The target is small ribosomal subunit protein uS8.

Target sequence: MTTDLLSDMLARLKNASLAKHSFTLIPYSQLNLAVVKVLKKEGYVLDYEEGNLREFPCYLKVFLRYHGWWVKKPFFSTIKRVSKPGQRIFSGYRELKKSIGPLKYDQGIAILSTSLGVMSHIKAHQLKKGGEILCYVE

Starting antibody Fv, numbered sequentially along each chain: VH: EVQLVQSGAEVKKPGSSVKVSCKASGGIFSDYAISWVRQAPGQGLEWMGAILPKYGLLNYAQKFQGRVTITADESTSTAYMELSSLRSEDTAVYYCARSYWDKNSELYWGQGTLVTVSS VL: NFMLTQPHSVSESPGKTVTISCTRSSGSIDSRNLQWYQQRPGSAPTTVIYEGSKRASGVPDRFSGSIDSSSNSASLTISGLKTEDEADYYCQSQDRSQNSRIFGGGTKLTVL

This is the structural model for those sequences.
């Protein structure tokens, strides 16, 4: 029984990627769906489907992406929860690259929860929105 | 050819726990999700929760959150439902049911297990 | 976070047709996640319809299911009614907001 569904999702994505599975199943939540949408848009996962099993309610089926693709960066090698239930971490849009060191060198993305929704740090900067830093992906 | 065989009836005292088993035969256990539904005497069906053992996914109805634990043992093809802090209103027939996890299909039901909670 | 409302009881004569409704209180009804179960007295439920209109194995073709999006409801229709059809019938659908399943209150079918 998991009370932090985002951390559970990140662990499942990491483990399934290391095992080189074609997909994995993720517990459904609005937050998890929003993060998966960002991961797909940014090219870290191939696709996703919302599950419709009648006896097992909502899940997300996330299709994983592996080497052999021409992309700006490799498929994710690390995925880290930043803001945790016991310690929420926020940043302004101007300070995002300072808040997560690797972003100074355009390594990976941060995914934020902002007043306009869940988005990458790149999109947040364009919209001049800060927010809670959910996770870092590289 | 799908069969779900549940453990026998139980009589429990208030405040105790019960663990009902559901042994599945037919097919590959990892192909299925297992759900639990109960029915109090003279009442309708009430969904309690489900497990998808292959992926370790669990969902519980909010009403039972904190009191119900659903587990599975793939080596014995058996699912379990444990309900703690029993009250007289938990007197019911408890059913397990299964379907394929990766597509909608018909649900197959176990025979039911009567749990009676009395002092 | 929704309810599935069914009539408490329906009755009809042998040979006739009966329709049991299942109305969803909020959110759109979705055939992919709508089941009907039959429960005879003293027995476990059995599946009659899944995915809104697909008959389960061994279910006669006089049982049919349909969805009406305009009324946000599902219907179980039993034609050529037989005394053996006398049972309780439940609809069920998923609740995505609670990661759970919801049963309707059930309908007792009496064949007079």
């Amino acid at each position: 029984m998991t009370t932090d569904l985002l951390s559970d999702m990140l662990a499942r994505l990491k483990n399934a990627s290391l095992a080189k599975h074609s997909f994995t199943l993720i517990p459904y939540s609005q937050l998890n769906l929003a993060v998966v949408k960002v991961l797909k848009k940014e090219g870290y996962v191939l696709d996703y489907e919302e599950g419709n099993l009648r006896e097992f309610p909502c899940y997300l089926k996330v299709f994983l992406r592996y080497h052999g693709w021409w992309v700006k960066k490799p498929f994710f090698s690390t995925i880290k929860r930043v803001s945790k239930p016991g310690q929420r971490i926020f940043s302004g849009y101007r300070e995002l690259k300072k808040s997560i060191g690797p972003l100074k060198y355009d390594q990976g993305i941060a995914i934020l929860s902002t007043s306009l929704g869940v988005m990458s740090h790149i999109k947040a900067h364009q919209l001049k929105k800060g927010g809670e830093i959910l996770c870092y992906v590289e | 050819e799908v069969q779900l065989v549940q453990s026998g009836a139980e009589v429990k005292k208030p405040g105790s726990s019960v663990k009902v088993s559901c042994k599945a035969s037919g097919g590959i256990f990892s192909d299925y999700a297992i759900s639990w539904v109960r029915q109090a005497p003279g009442q309708g069906l009430e969904w309690m929760g489900a497990i998808l053992p292959k992926y370790g996914l669990l969902n519980y109805a909010q009403k039972f959150q904190g009191r119900v634990t659903i587990t599975a043992d793939e080596s014995t093809s058996t699912a379990y439902m444990e309900l703690s802090s029993l009250r007289s209103e938990d007197t019911a027939v408890y059913y397990c049911a299964r379907s394929y996890w990766d597509k909608n299909s018909e649900l197959y039901w176990g025979q039911g297990t009567l749990v009676t909670v009395s002092s | 976070n929704f309810m599935l409302t069914q009539p408490h009881s329906v009755s009809e004569s042998p040979g006739k047709t009966v329709t049991i409704s299942c109305t969803r209180s909020s959110g759109s009804i979705d055939s992919r996640n709508l089941q009907w179960y039959q429960q005879r007295p003293g027995s476990a439920p059995t599946t009659v319809i899944y995915e809104g209109s697909k008959r389960a194995s061994g279910v006669p073709d006089r049982f049919s299911g349909s969805i009406d999006s305009s009324s946000n409801s599902a219907s179980l229709t039993i034609s050529g009614l037989k005394t053996e059809d006398e049972a309780d019938y439940y609809c069920q659908s998923q609740d995505r907001s609670q990661n759970s399943r919801i049963f309707g209150g059930g309908t007792k079918l009496t064949v007079l």

All structures and effects come from comparing computed models of the complex, and none is measured.

In design 1, the heavy-chain A33T/G56D variant, predicted recognition of the target is improved over the starting antibody. Ala33 only grazes target Phe56, whereas the larger Thr33 packs against target Glu55 and Phe56, possibly filling spare room. Asp56 keeps the glycine's backbone hydrogen bond to target Arg12. The pair is carried forward as the baseline.

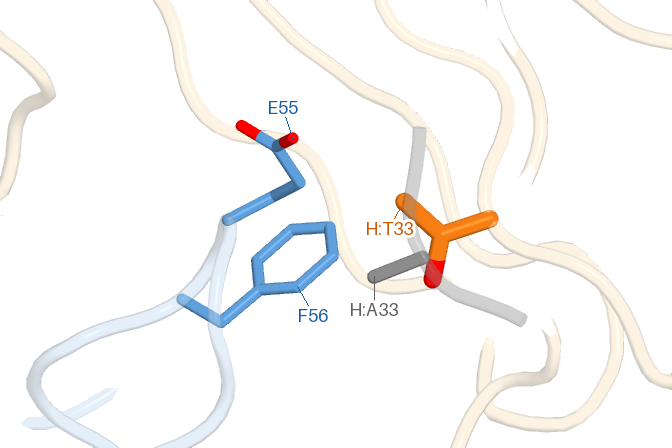
Heavy-chain A33T near target Glu55 and Phe56, with the old side chain gray, the new one orange and target residues blue. Throughout, dashed lines are the polar contacts of just the one model drawn; the text follows the consensus of the predictions, so the two can differ.

Heavy-chain I51N and light-chain N33D, when placed in the baseline (design 2), shift predicted binding unfavorably. Both positions remain peripheral, near target Phe56 and Asn52 respectively. The effect may be indirect, as heavy-chain Trp47 and Asn59 lose hydrogen bonds to target Glu55.

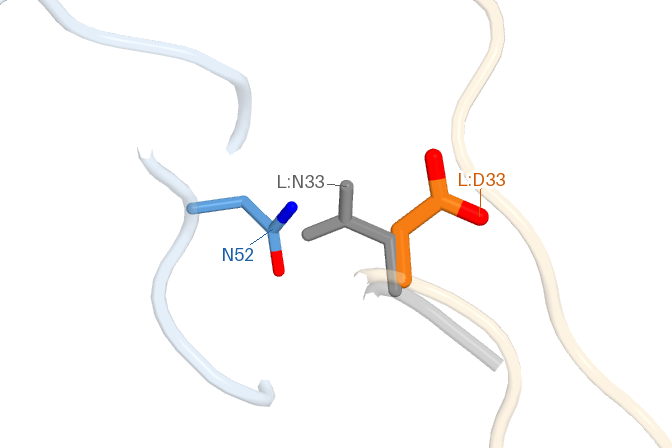
Light-chain N33D near target Asn52, with the old binder laid onto the new pose.

With heavy-chain S105D/L107Y and light-chain R96H (design 3), modelled binding is down against the baseline. In the baseline, the Ser105 backbone and Leu107 side chain engage target Arg54, while Arg96 lies against target Asn52, Pro57 and Cys58. The variant cannot be placed reliably, so its own contacts are unknown.

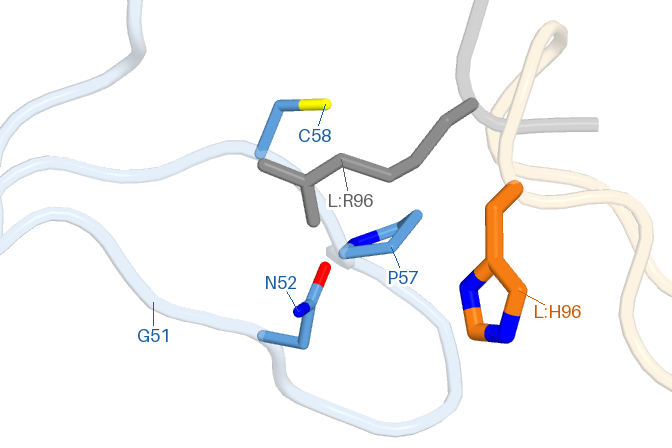
Light-chain R96H near target Asn52, Pro57 and Cys58.

Design 4, carrying heavy-chain N59K/N104Q and light-chain R96I, is expected to lose much affinity. Asn59 and Arg96 originally hydrogen-bond to the target backbone at Glu55 and Pro57, and the Asn104 backbone bonds to target Arg54. An isoleucine side chain cannot hydrogen-bond, but no dependable pose confirms this as the cause.

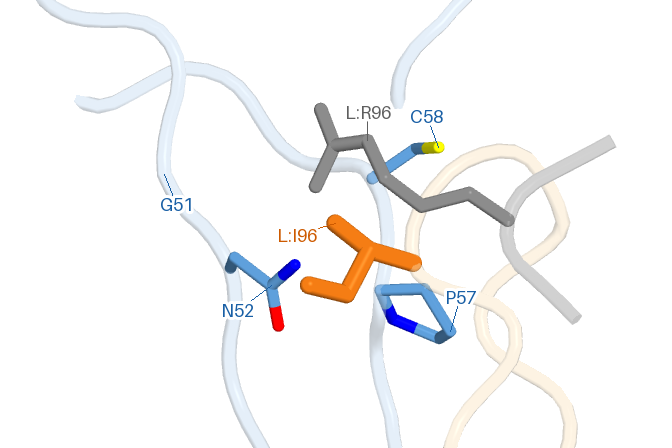
Light-chain R96I near target Asn52, Pro57 and Cys58, with the variant laid onto the baseline pose.

In design 5, the heavy-chain L57M/L58I/S99R variant, predicted recognition is poorer than in the baseline. Met57 trades packing on target Pro27 for Leu53, and position 58 stays marginal. Unlike the small serine, Arg99 forms a salt bridge with target Glu55, but its charge also approaches target Arg54, which may offset the benefit.

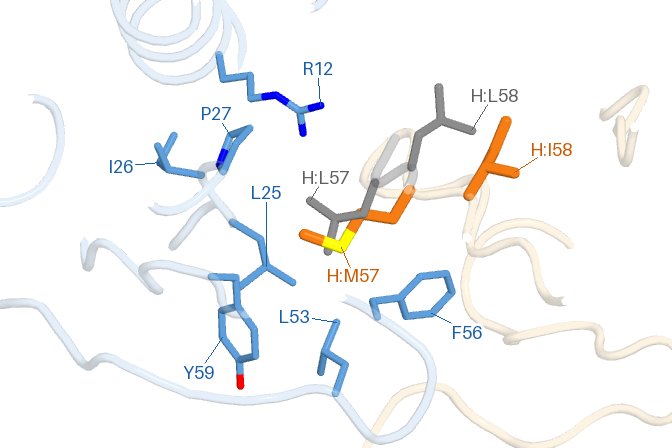
Heavy-chain L57M and L58I near target Leu25, Pro27, Leu53 and Phe56.

Placed in the baseline, heavy-chain L107D and light-chain R101V (design 6) shift computed binding favorably. Asp107 replaces nonpolar contact with a salt bridge to target Arg54. Val101 still packs against target Glu55, giving up the arginine's polar bonds but removing a positive charge beside target Arg54. Together they plausibly suit that residue's charge better, and both enter the baseline.

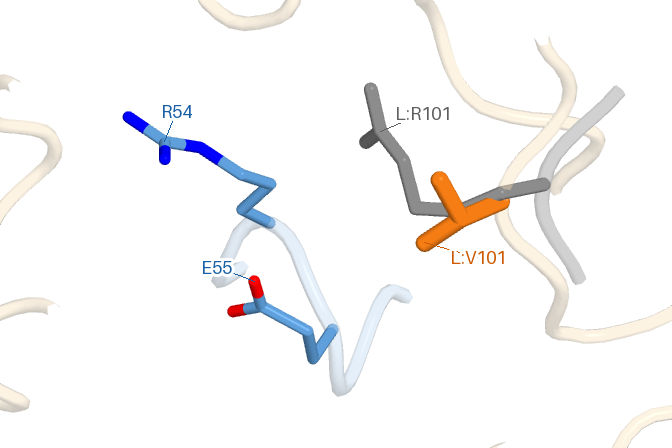
Light-chain R101V near target Arg54 and Glu55.

With heavy-chain L57W/D102F (design 7), predicted binding is sharply down. Leu57 fits among target Leu25, Pro27 and Phe56, while Asp102 only skims target Leu53. Tryptophan may be too bulky for the leucine's site, although the variant's placement is uncertain.

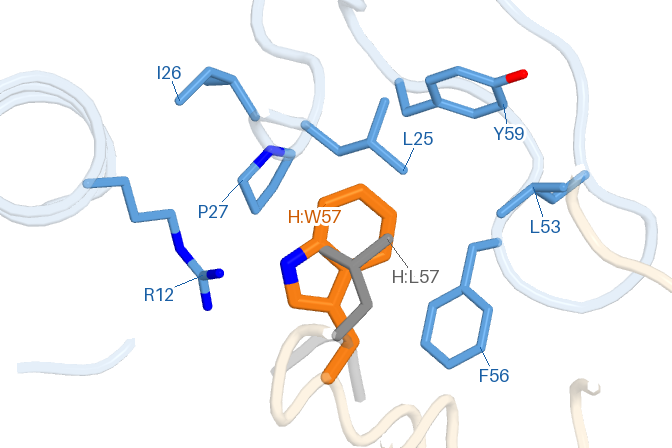
Heavy-chain L57W near target Leu25, Pro27 and Phe56.

Design 8, carrying heavy-chain D107F and light-chain S100G, is expected to lose affinity. Phe107 rests against target Arg54 without the aspartate's salt bridge, a possible cost. Gly100, like the serine, makes little contact, but light-chain hydrogen bonds to target Asn52 and Pro57 disappear.

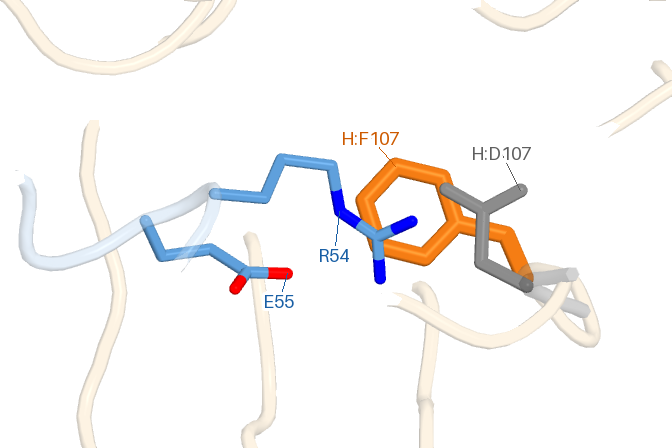
Heavy-chain D107F near target Arg54 and Glu55.

In design 9, combining heavy-chain N104T and light-chain N99I, modelled recognition is poorer than in the baseline. Thr104 packs more closely on target Arg54, and Ile99 exchanges a hydrogen bond to the target Cys58 backbone for contact with Phe56. The antibody shifts, and heavy-chain Thr33 and Leu52 lose their packing on target Phe56.

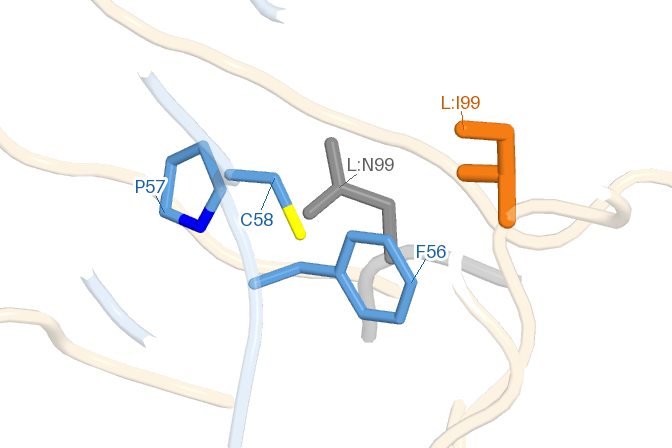
Light-chain N99I near target Phe56, Pro57 and Cys58.

Heavy-chain S35T/N59M/W101V, when introduced into the baseline (design 10), shifts predicted binding unfavorably. Thr35 loses the serine's contact with target Glu55, and Met59 gains packing on target Pro57 but forfeits the bond to the Glu55 backbone. Val101 appears too short to cover target Phe23 and Leu25 as tryptophan does.

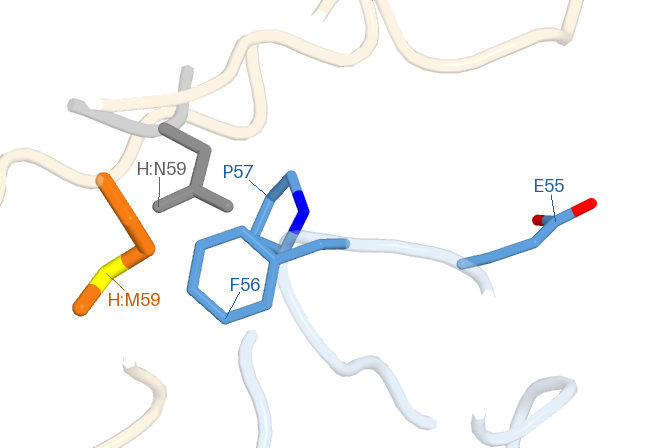
Heavy-chain N59M near target Glu55, Phe56 and Pro57.

With heavy-chain T33F and light-chain N99F/V101Q (design 11), computed binding falls far below the baseline. There, Thr33 and Val101 both touch target Glu55, and Asn99 bonds to the target Cys58 backbone. The larger replacements may crowd this loop, but the model settles on no clear arrangement.

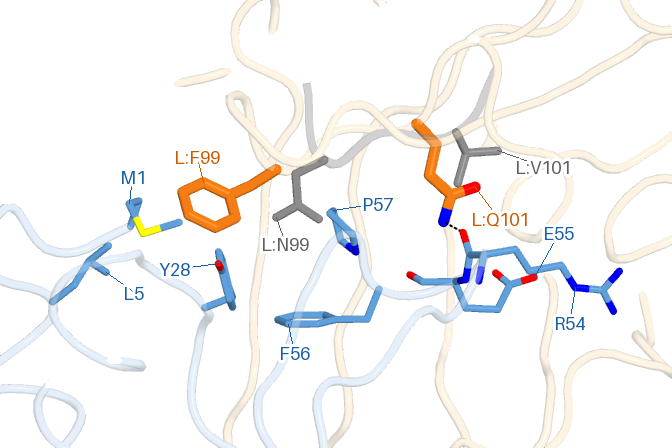
Light-chain N99F and V101Q near target Tyr28, Glu55, Phe56 and Pro57.

Design 12, carrying heavy-chain Y55M/L58M and light-chain V101A, is predicted to lose considerable affinity. Tyr55 normally covers the target strand from Phe23 to Leu25, Val101 meets target Glu55, and Leu58 is peripheral. Reduced packing is a plausible cause, though the new contacts are unresolved.

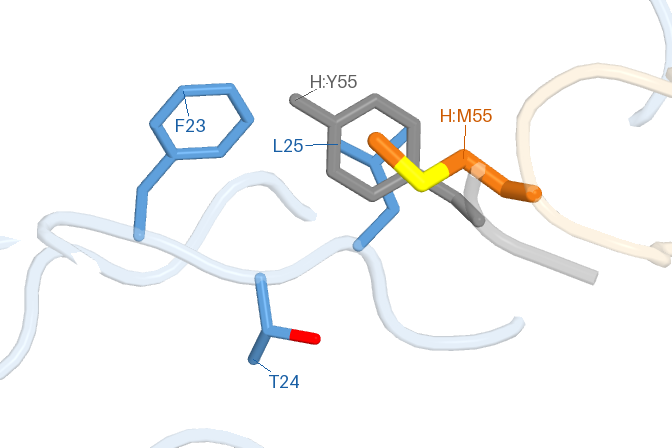
Heavy-chain Y55M near target Phe23, Thr24 and Leu25.

In design 13, combining heavy-chain S35N with light-chain Q94Y/N99Y, predicted recognition is much poorer. In the baseline, Ser35 touches target Glu55, while Gln94 and Asn99 hydrogen-bond along the target loop between Asn52 and Cys58. Tyrosines may not fit where these amides do, but no trustworthy pose emerges.

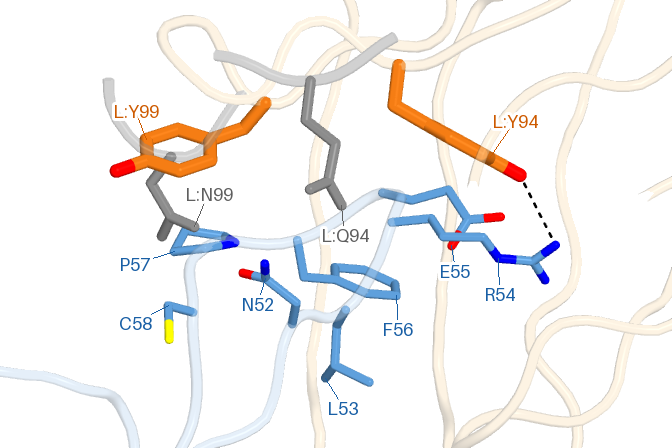
Light-chain Q94Y and N99Y beside target Asn52 through Cys58.

Heavy-chain Y55E/N104T, when placed in the baseline (design 14), shifts modelled binding very unfavorably. Asn104 has little contact to lose, whereas Y55E swaps a ring lying on target Phe23 and Leu25 for a carboxylate. Charge probably suits that hydrophobic surface poorly, although the variant's geometry is undetermined.

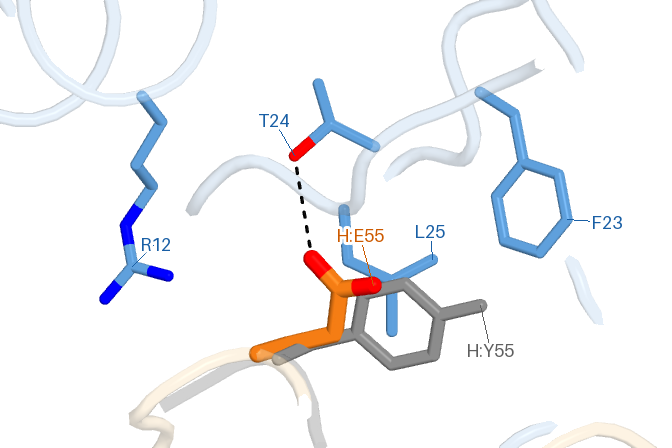
Heavy-chain Y55E near target Arg12, Phe23, Thr24 and Leu25.

With heavy-chain L58W/N59K (design 15), predicted binding is steeply down. Trp58 reaches target Met1, but Lys59 merely brushes target Pro57, losing the asparagine's bond to the Glu55 backbone and its packing on Phe56. Design 4 shares N59K, which casts suspicion on lysine without isolating it.

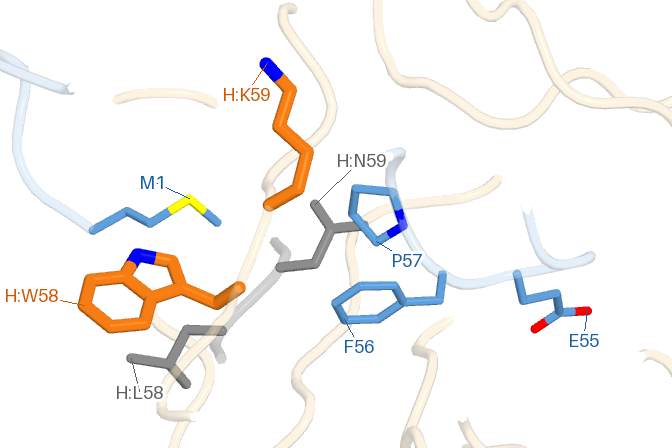
Heavy-chain N59K and L58W near target Met1, Glu55, Phe56 and Pro57.

Design 16, the heavy-chain I51V/N59Y/D107P variant, is expected to gain affinity. Position 51 stays marginal, Tyr59 lies against target Phe56 and Pro57, and Pro107 exchanges the salt bridge for packing on target Arg54 and Glu55. Heavy-chain Ser35 and Trp47 now bond to the target Glu55 backbone, perhaps compensating for the departed asparagine. All three substitutions join the baseline.

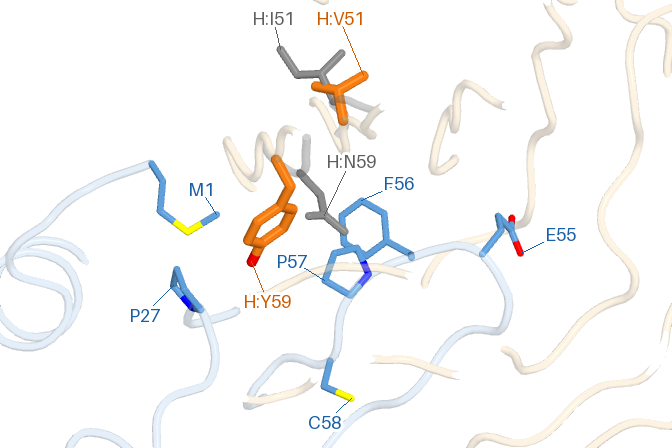
Heavy-chain N59Y and I51V near target Glu55, Phe56 and Pro57.

In design 17, combining heavy-chain Y100F and light-chain Y50H, predicted recognition is about equal to that of the baseline, which is retained. Phe100, like the tyrosine, scarcely meets target Leu53. His50 keeps the packing on target Arg54 and adds a hydrogen bond, but heavy-chain Asn104, Glu106 and Pro107 lose contacts with that arginine, so the changes may cancel.

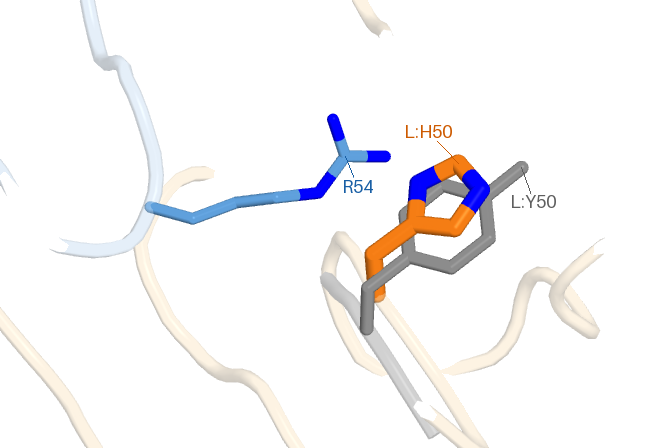
Light-chain Y50H near target Arg54.

Design 16 is the best overall and is predicted to bind far better than the starting antibody, with moderate confidence in its modelled interface. It carries heavy-chain A33T, I51V, G56D, N59Y and L107P, and light-chain R101V.

Final sequence: VH: EVQLVQSGAEVKKPGSSVKVSCKASGGIFSDYTISWVRQAPGQGLEWMGAVLPKYDLLYYAQKFQGRVTITADESTSTAYMELSSLRSEDTAVYYCARSYWDKNSEPYWGQGTLVTVSS VL: NFMLTQPHSVSESPGKTVTISCTRSSGSIDSRNLQWYQQRPGSAPTTVIYEGSKRASGVPDRFSGSIDSSSNSASLTISGLKTEDEADYYCQSQDRSQNSVIFGGGTKLTVL

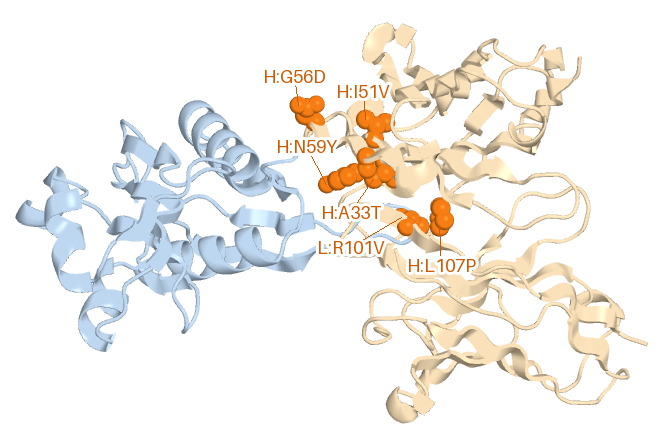
The final complex, with the target pale blue, the binder pale orange and side chains that differ from the start as orange spheres.

The predictions favor a binder that encloses the target loop from Arg54 to Pro57 and covers the neighboring strand. Target Phe56 is surrounded by compact or aliphatic side chains at heavy-chain positions 33, 50, 52 and 57, together with tyrosine at 59. Target Phe23 and Leu25 appear to prefer aromatic cover, supplied by heavy-chain Tyr55 and Trp101. Hydrogen-bonding groups at heavy-chain Ser35 and Trp47 and light-chain Gln92, Gln94 and Asn99 hold the target backbone, while light-chain Arg96 and heavy-chain Asp102 pair with target Glu50 and Lys61, respectively.

Around target Arg54, the models favor a nearby acid (heavy-chain Glu106), valine at light-chain 101, and proline or aspartate rather than an aromatic ring at heavy-chain 107. They disfavor added positive charge near this loop, bulky rings at heavy-chain 33 and 57, loss of the aromatic cover, and hydrophobic or aromatic replacements for the light-chain amides. Because every design changes several residues, these preferences are inferred from combinations.